# Side-chain recognition between a minibinder and a DUF4387 protein

The target is a bacterial DUF4387 domain-containing protein, possibly a single domain of a longer chain. Its binding site combines strands, which carry both hydrophobic and charged side chains, with neighbouring helix and loop residues.

Target sequence: MRLRDLASTIRSKNAGVDLITFDILFKTREAYERAKACPALSREGIARLFRIPGDRIYSYVTFDPALAIKFTLRRQRPSGSAGEHDLFGAQQYAPLLDVEVS

Starting minibinder, 76 residues: SKEDTLVDLAAKLVLNDDDPEVVIETILKIHAHLKRNWPPDDPAGKEFSRFYKEILLQQRGGIPEYRDVIALVMAN

Structure prediction before any mutation:
């Protein structure tokens, strides 16, 4: 089942010029618990998905009360630099949409 | 339900963590909601409150803007 079908919210947002924060909120506790157990959505899985070294993951948090996974990546290019088309970082979540969650 | 409301407030906290005014307001709402909807001796209410306070300190305990609201929550 795809992450887009289990999540109530998938978003990204700039956190300053060199960080991007991602929020994944789930529709149910069952979906959230599946996602927490999913290797593709672990800290290491996120690094593979975005094709980055693990030390570019600034933070990774699961937040049980909100049924949320929240993580922040260090941007390779600053927000608004040449070649950047998403000034607010709002489009960076696209790789998450089709992640398979068993 | 009171659990669904708690989830919604916690989601607001997560989604607005870059806006200190919204965060402070939401922290106070979560605190009040827990106290209003779970009796003091309810095991589930105690566990939610303990977990909430631990996460609050872990994520915001060193941030000056949140010092006063955290102190209020921890004292009550």
């Amino acid at each position: 089942m795809r992450l887009r079908d289990l999540a109530s919210t998938i978003r990204s947002k700039n956190a300053g010029v060199d960080l991007i924060t991602f929020d994944i909120l789930f529709k149910t506790r069952e979906a959230y618990e599946r996602a927490k157990a999913c290797p593709a959505l672990s800290r290491e899985g996120i690094a593979r998905l975005f094709r980055i070294p693990g030390d570019r993951i600034y933070s990774y948090v699961t937040f049980d009360p909100a049924l949320a996974i929240k993580f922040t990546l260090r941007r390779q290019r600053p927000s608004g630099s040449a070649g950047e088309h998403d000034l607010f970082g709002a489009q960076q979540y696209a790789p998450l949409l089709d992640v398979e969650v068993s | 339900s009171k659990e669904d409301t708690l989830v919604d407030l916690a989601a607001k906290l997560v989604l607005n963590d870059d806006d200190p005014e919204v965060v402070i307001e939401t922290i106070l709402k979560i605190h009040a909601h827990l106290k209003r909807n779970w009796p003091p001796d309810d095991p589930a209410g105690k566990e939610f409150s303990r977990f909430y306070k631990e996460i609050l300190l872990q994520q915001r305990g060193g941030i000056p803007e949140y010092r006063d609201v955290i102190a209020l929550v921890m004292a009550n």

All structures and binding effects described here are predicted by computation rather than measured in a laboratory.

Initially, binder helix 1 lays V7, A10, V14 and L15 across a target surface that includes L25, F63 and P65 through A68. Binder loop residues D17 and D18 form salt bridges with target K70 and K13, respectively. From binder helix 3, F51 meets target D64 and P65, and I55 meets target F63. Mutations always refer to the binder.

## 1. A10E, L13F, L15R, F51Y

Together, A10E, L13F, L15R and F51Y are predicted to be damaging, and the starting design stays. The mutant cannot be placed reliably. Charges replace binder A10, beside target P65 and A66, and binder L15, against target R11, D23 and L25. They may disturb this packing, though no single mutation can be blamed.

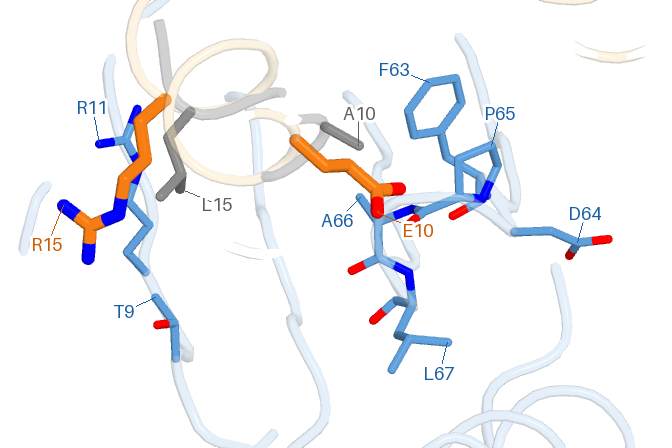
L15R and A10E overlaid on the earlier pose near target R11, P65 and A66, with old side chains gray, new ones orange and target residues blue. Dashes in these pictures mark polar contacts in a single prediction; some don't hold up in repeat predictions, and the text doesn't count them.

## 2. A11Q

A11Q is predicted to be advantageous and is carried forward. In helix 1, alanine only grazes target L25 and A66. Glutamine packs against both and hydrogen-bonds to the backbone of target F26 and A66. Its reach and terminal amide probably explain the gain.

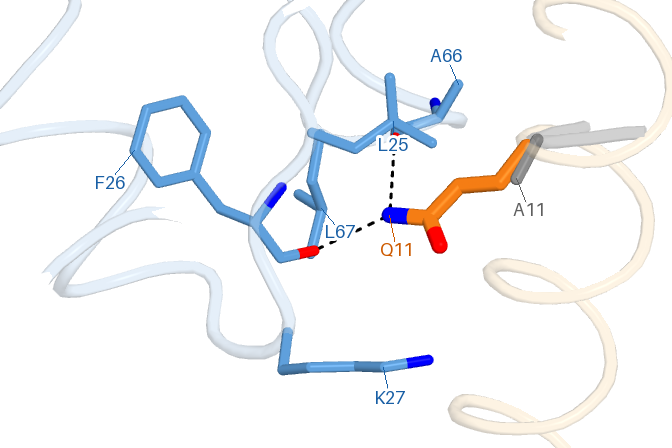
A11Q beside target L25, F26 and A66.

## 3. Y52F

Y52F is predicted to be tolerated, without benefit, and is not kept. Neither ring at this helix 3 position makes lasting contact with the target, so the hydroxyl appears dispensable.

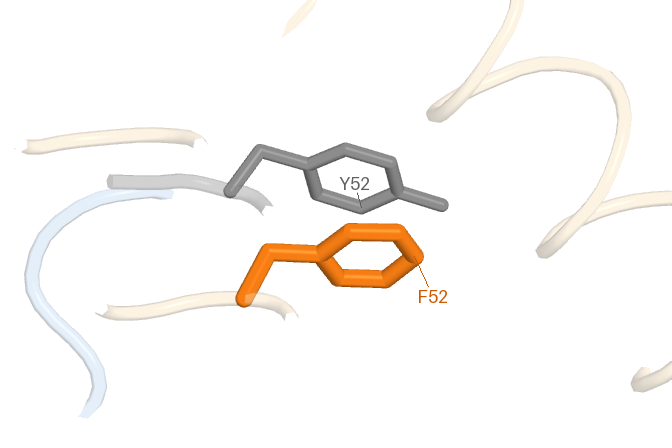
Y52F, with no target residue near enough to draw.

## 4. F51D

The F51D mutant is predicted to bind better and becomes the best design so far. Aspartate keeps the helix 3 contact with target P65, which binder F48 now also reaches. It also brings a negative charge close to target D64, normally a liability, so the contacts do not fully explain the gain.

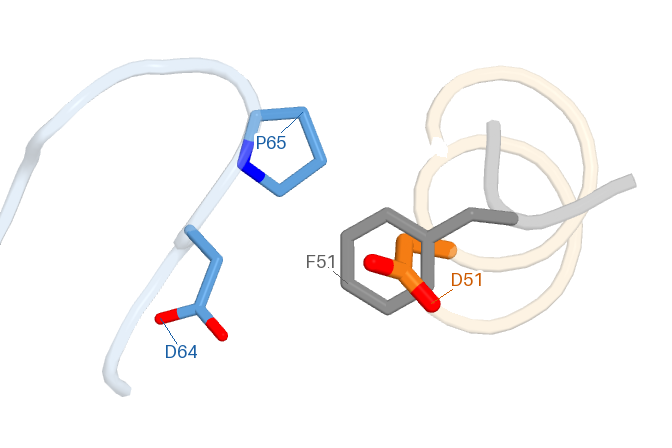
F51D next to target D64 and P65.

## 5. Q11W

Q11W is predicted to be severely damaging, and no dependable bound arrangement emerges. The bulky indole probably cannot reproduce glutamine's fit or its hydrogen bonds to target F26 and A66.

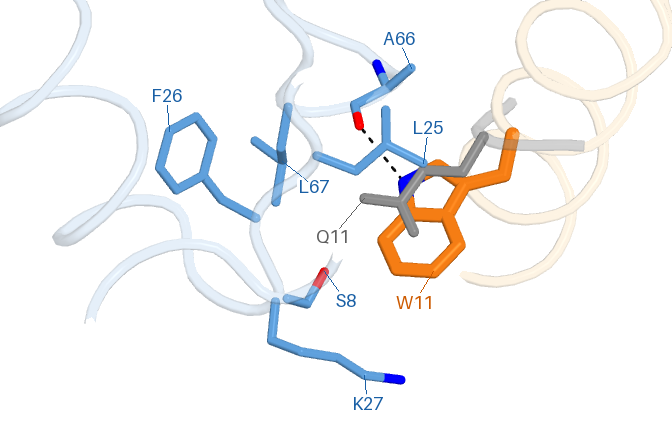
Q11W among target L25, F26, A66 and L67.

## 6. V7E, A10G, Q11R, Y52H

The mutant with V7E, A10G, Q11R and Y52H is far inferior by the score. Its placement is uncertain. Possible causes include charging the position that met target L67, loosening helix 1 with glycine, and losing the binder Q11 amide.

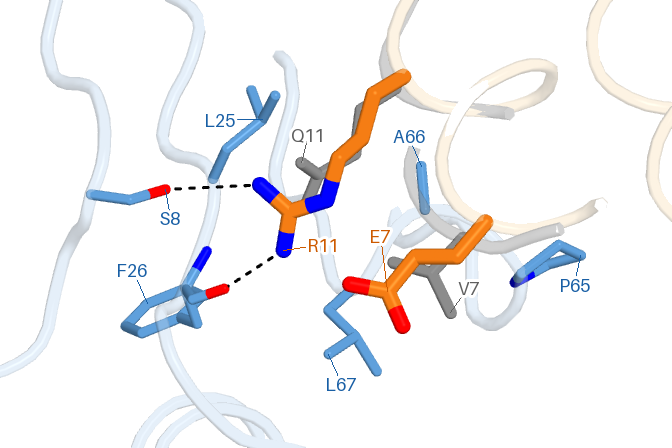
Q11R and V7E near target L25, F26 and L67.

## 7. Q11I, F48N, D51Y, I55F

Combining Q11I, F48N, D51Y and I55F is predicted to be damaging. The binder shifts: its Y51 hydrogen-bonds to target D64, and its F55 rests against target V61, F63 and K70. These gains apparently fail to offset the loss of glutamine's hydrogen bonds and of binder V7's contact with target L67.

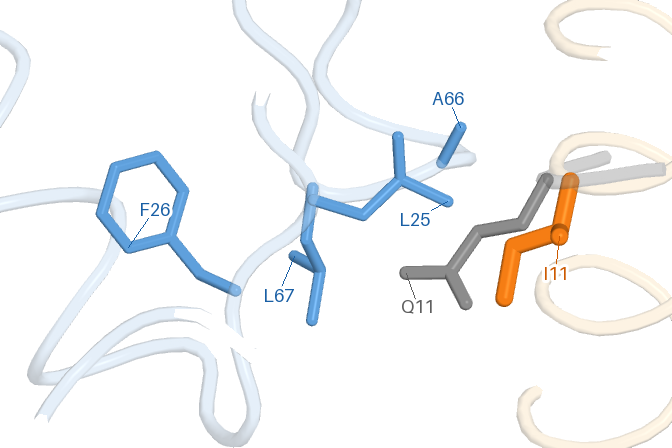
Q11I in the combined mutant, with target L25, F26 and A66.

## 8. Q11I

With Q11I alone, the design is predicted to bind much worse. Isoleucine still touches target L25 and A66, but its side chain cannot hydrogen-bond, and binder V7 and I55 lose target L67 and P65, respectively. Packing at position 11 seems insufficient. The previous mutant's other mutations may have collectively softened this loss.

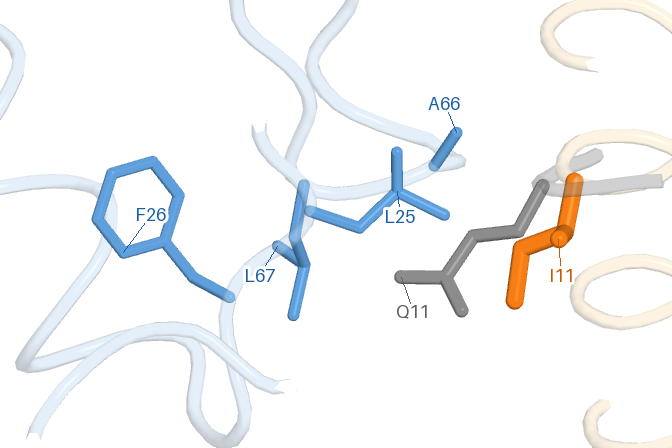
Q11I alone, with target L25, F26 and A66.

## 9. Q11P

Q11P is predicted to be strongly damaging. Of glutamine's contacts, proline retains only the packing against target A66, and it may distort helix 1. Binder Q58 and Q59 reach target V61 and K70, but binder V7 again leaves target L67.

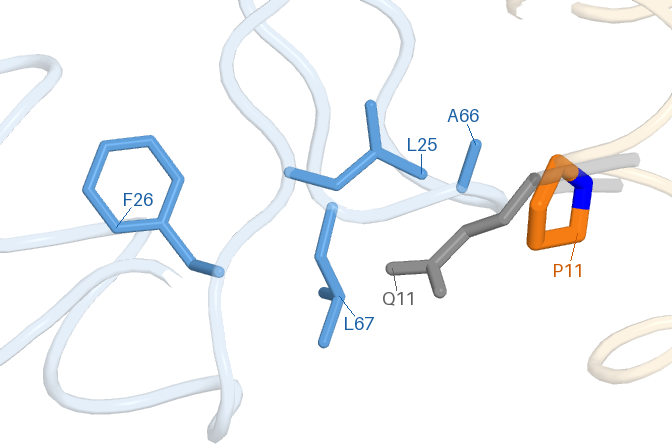
Q11P facing target L25, F26 and A66.

## 10. I55Y

The I55Y mutant is superior by the score, so this mutation joins A11Q and F51D. Tyrosine keeps the helix 3 contact with target F63 and gives up target P65, which binder A10 picks up. Pairing two aromatic rings may account for the improvement.

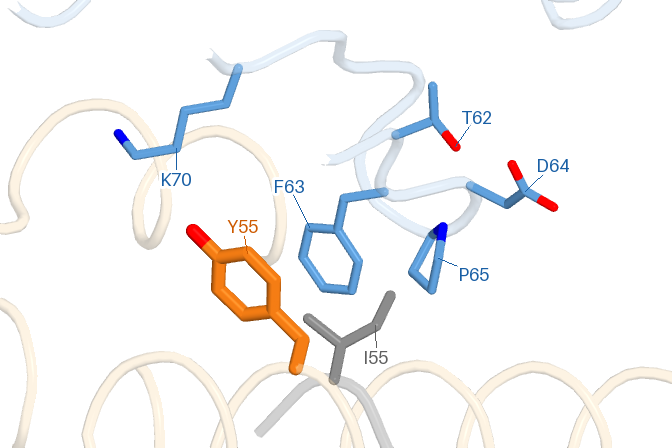
I55Y near target F63 and P65.

## 11. Q11K, N16T, D51K, Q59W

With Q11K, N16T, D51K and Q59W, the design is predicted to bind worse. Binder K51 forms a salt bridge with target D64, and binder W59 spreads over a target patch including V61, K70 and F71. However, position 11 loses its hydrogen bonds and binder V7 loses target L67, which may outweigh the additions.

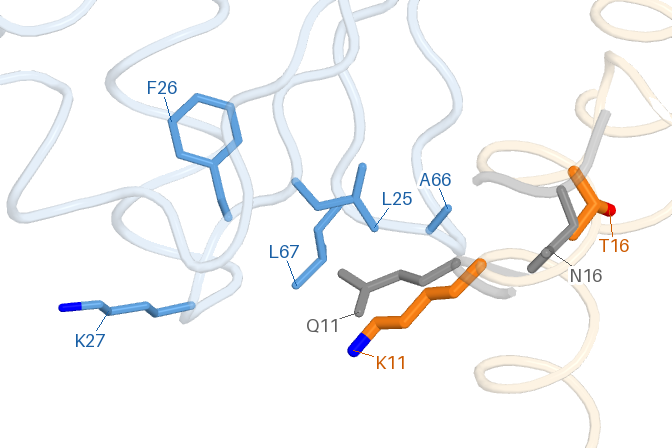
Q11K and N16T, with target L25, F26 and A66.

## 12. Y52F

On the updated design, Y52F is again predicted to be neutral and is left out. Both rings merely brush target F63 and P65, giving the hydroxyl no evident role.

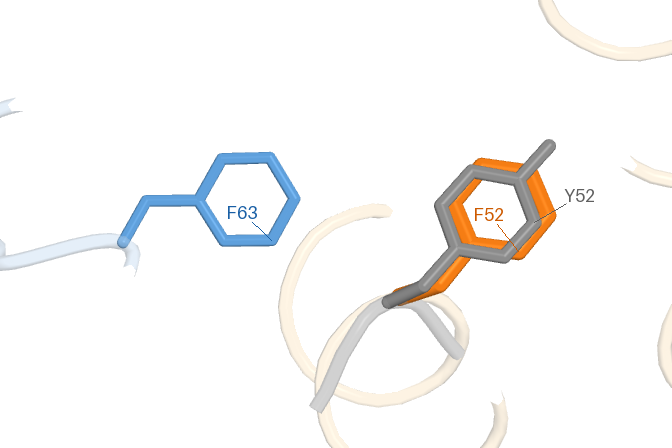
Y52F beside target F63.

## 13. D18W, F48G, Y55L, Q59N

The combination of D18W, F48G, Y55L and Q59N is predicted to be very damaging. None of the new residues holds a contact with the target. The loop's salt bridge to target K13 disappears along with helix 3 packing against target F63 and P65, and either loss could contribute.

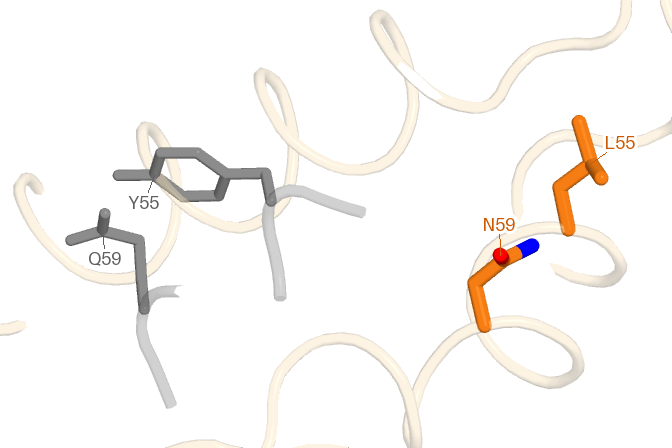
Y55L and Q59N, with the old binder overlaid on the new pose and no target residue within drawing range.

## 14. A10M, L15V, Y52R, R60Y

Together, A10M, L15V, Y52R and R60Y are predicted to be advantageous, and all enter the best design so far. Binder M10 offers target P65 and A66 a larger, flexible nonpolar side chain. Binder V15 keeps target L25 but loses the packing and backbone hydrogen bond with target R11. Binder R52 lies against target P65, despite the like charge of target R29 nearby, while binder Y60 makes no lasting contact.

Elsewhere, binder D8 gains a salt bridge with target K27, and binder V14 packs against target K70. Binder Y55 reaches target P65 as binder F48 and D51 leave it, and that aspartate no longer sits close to target D64. Better packing and charge pairing are plausible explanations, but no single mutation can take the credit.

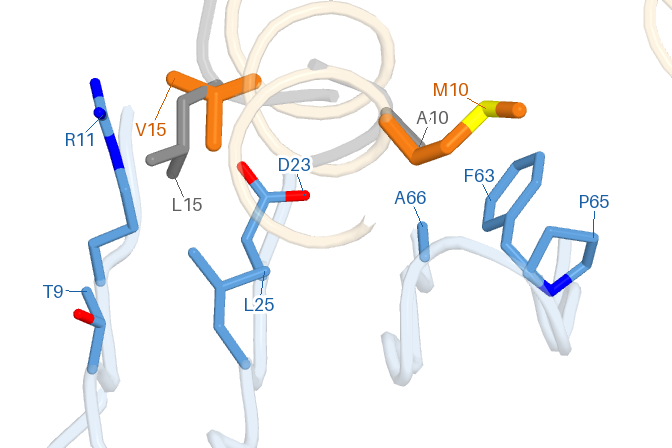
L15V and A10M with target R11, L25, P65 and A66.

## 15. V7R, M10Q, D18A, Y55G

The mutant carrying V7R, M10Q, D18A and Y55G is predicted to bind far worse. Binder R7 hydrogen-bonds to the backbone of target K27 but approaches its positive charge, while binder Q10 preserves methionine's contacts. The salt bridge to target K13 is gone, and binder positions 52 and 55 both release target P65, losses that probably contribute.

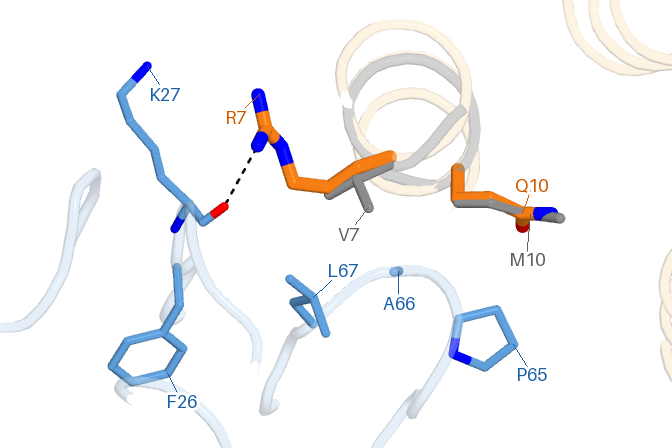
V7R and M10Q near target K27, P65, A66 and L67.

## 16. V7A, D17G, D18K, R52K

As a set, V7A, D17G, D18K and R52K are predicted to be highly damaging. No trustworthy model of the complex results. The mutations remove the acidic partners of target K70 and K13 and shorten the side chain facing target L67, any of which could matter.

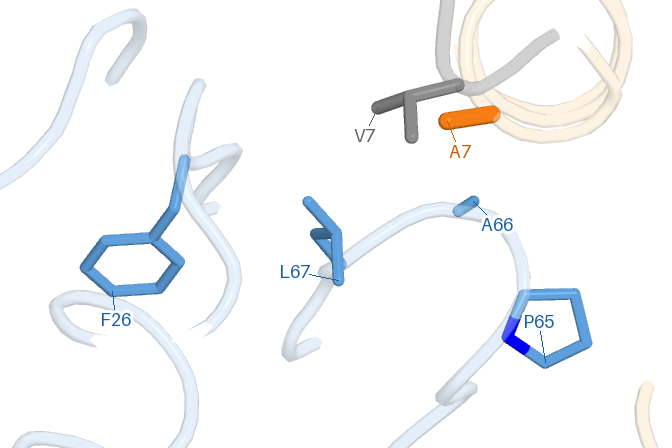
V7A near target A66 and L67.

## 17. Q11M

By the score, the Q11M mutant is greatly inferior, and it has no reliable position on the target. Methionine resembles glutamine in length but lacks the amide, supporting the inference that the hydrogen bonds to target F26 and A66 matter more than size.

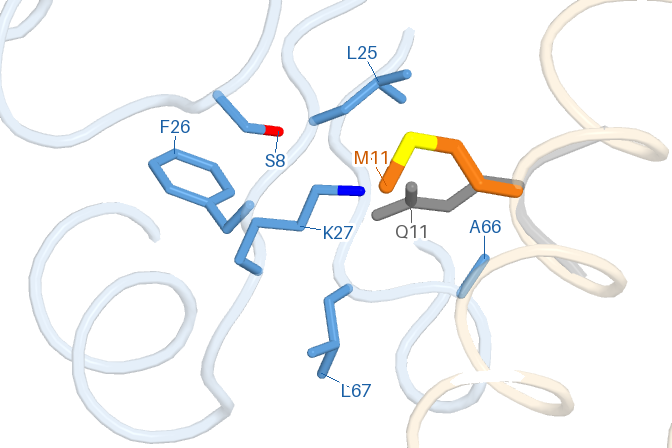
Q11M overlaid on the earlier pose, beside target L25, F26 and A66.

## 18. D8Y

D8Y is predicted to be tolerated but brings no gain and is not adopted. Tyrosine gives up the salt bridge from helix 1 to target K27 without a lasting replacement, suggesting that this ion pair contributes little.

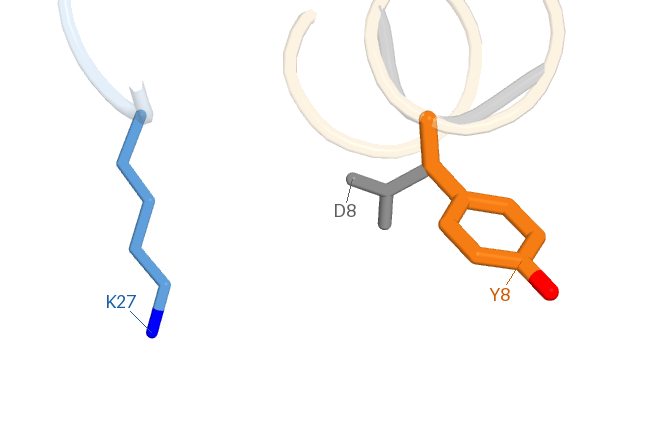
D8Y near target K27.

## The best design and what the target favors

Mutant 14 is the best overall and is predicted to bind far better than the start. It carries A10M, A11Q, L15V, F51D, Y52R, I55Y and R60Y.

Final sequence: SKEDTLVDLMQKLVVNDDDPEVVIETILKIHAHLKRNWPPDDPAGKEFSRDRKEYLLQQYGGIPEYRDVIALVMAN

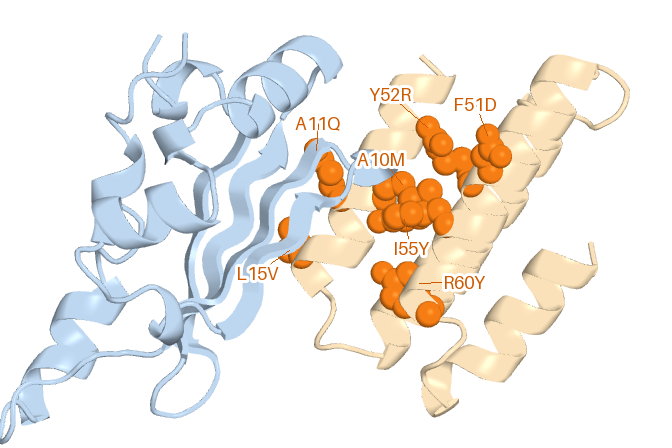
The final complex, with the target pale blue, the binder pale orange and side chains that differ from the start as orange spheres.

The predictions most clearly favor glutamine at binder position 11, where it packs against target L25 and hydrogen-bonds to the backbone of target F26 and A66. Around it, they favor nonpolar binder residues: V7 against target L67, M10 against target P65 and A66, and V15 against target L25. Binder V14, never varied, adds packing and a backbone hydrogen bond to target K70.

In the binder loop, the favored designs keep acidic D17 and D18 opposite target K70 and K13, although the evidence comes only from combined mutations. In helix 3, aspartate is preferred to phenylalanine at 51, and tyrosine to isoleucine at 55. In the final model, binder R52 and Y55 cover target P65, while binder Q59 meets target F63.

The predictions allow some freedom at binder positions 8 and 52. They disfavor replacing Q11, as well as combinations that charge position 7, remove the loop's acids or strip helix 3 of its large side chains.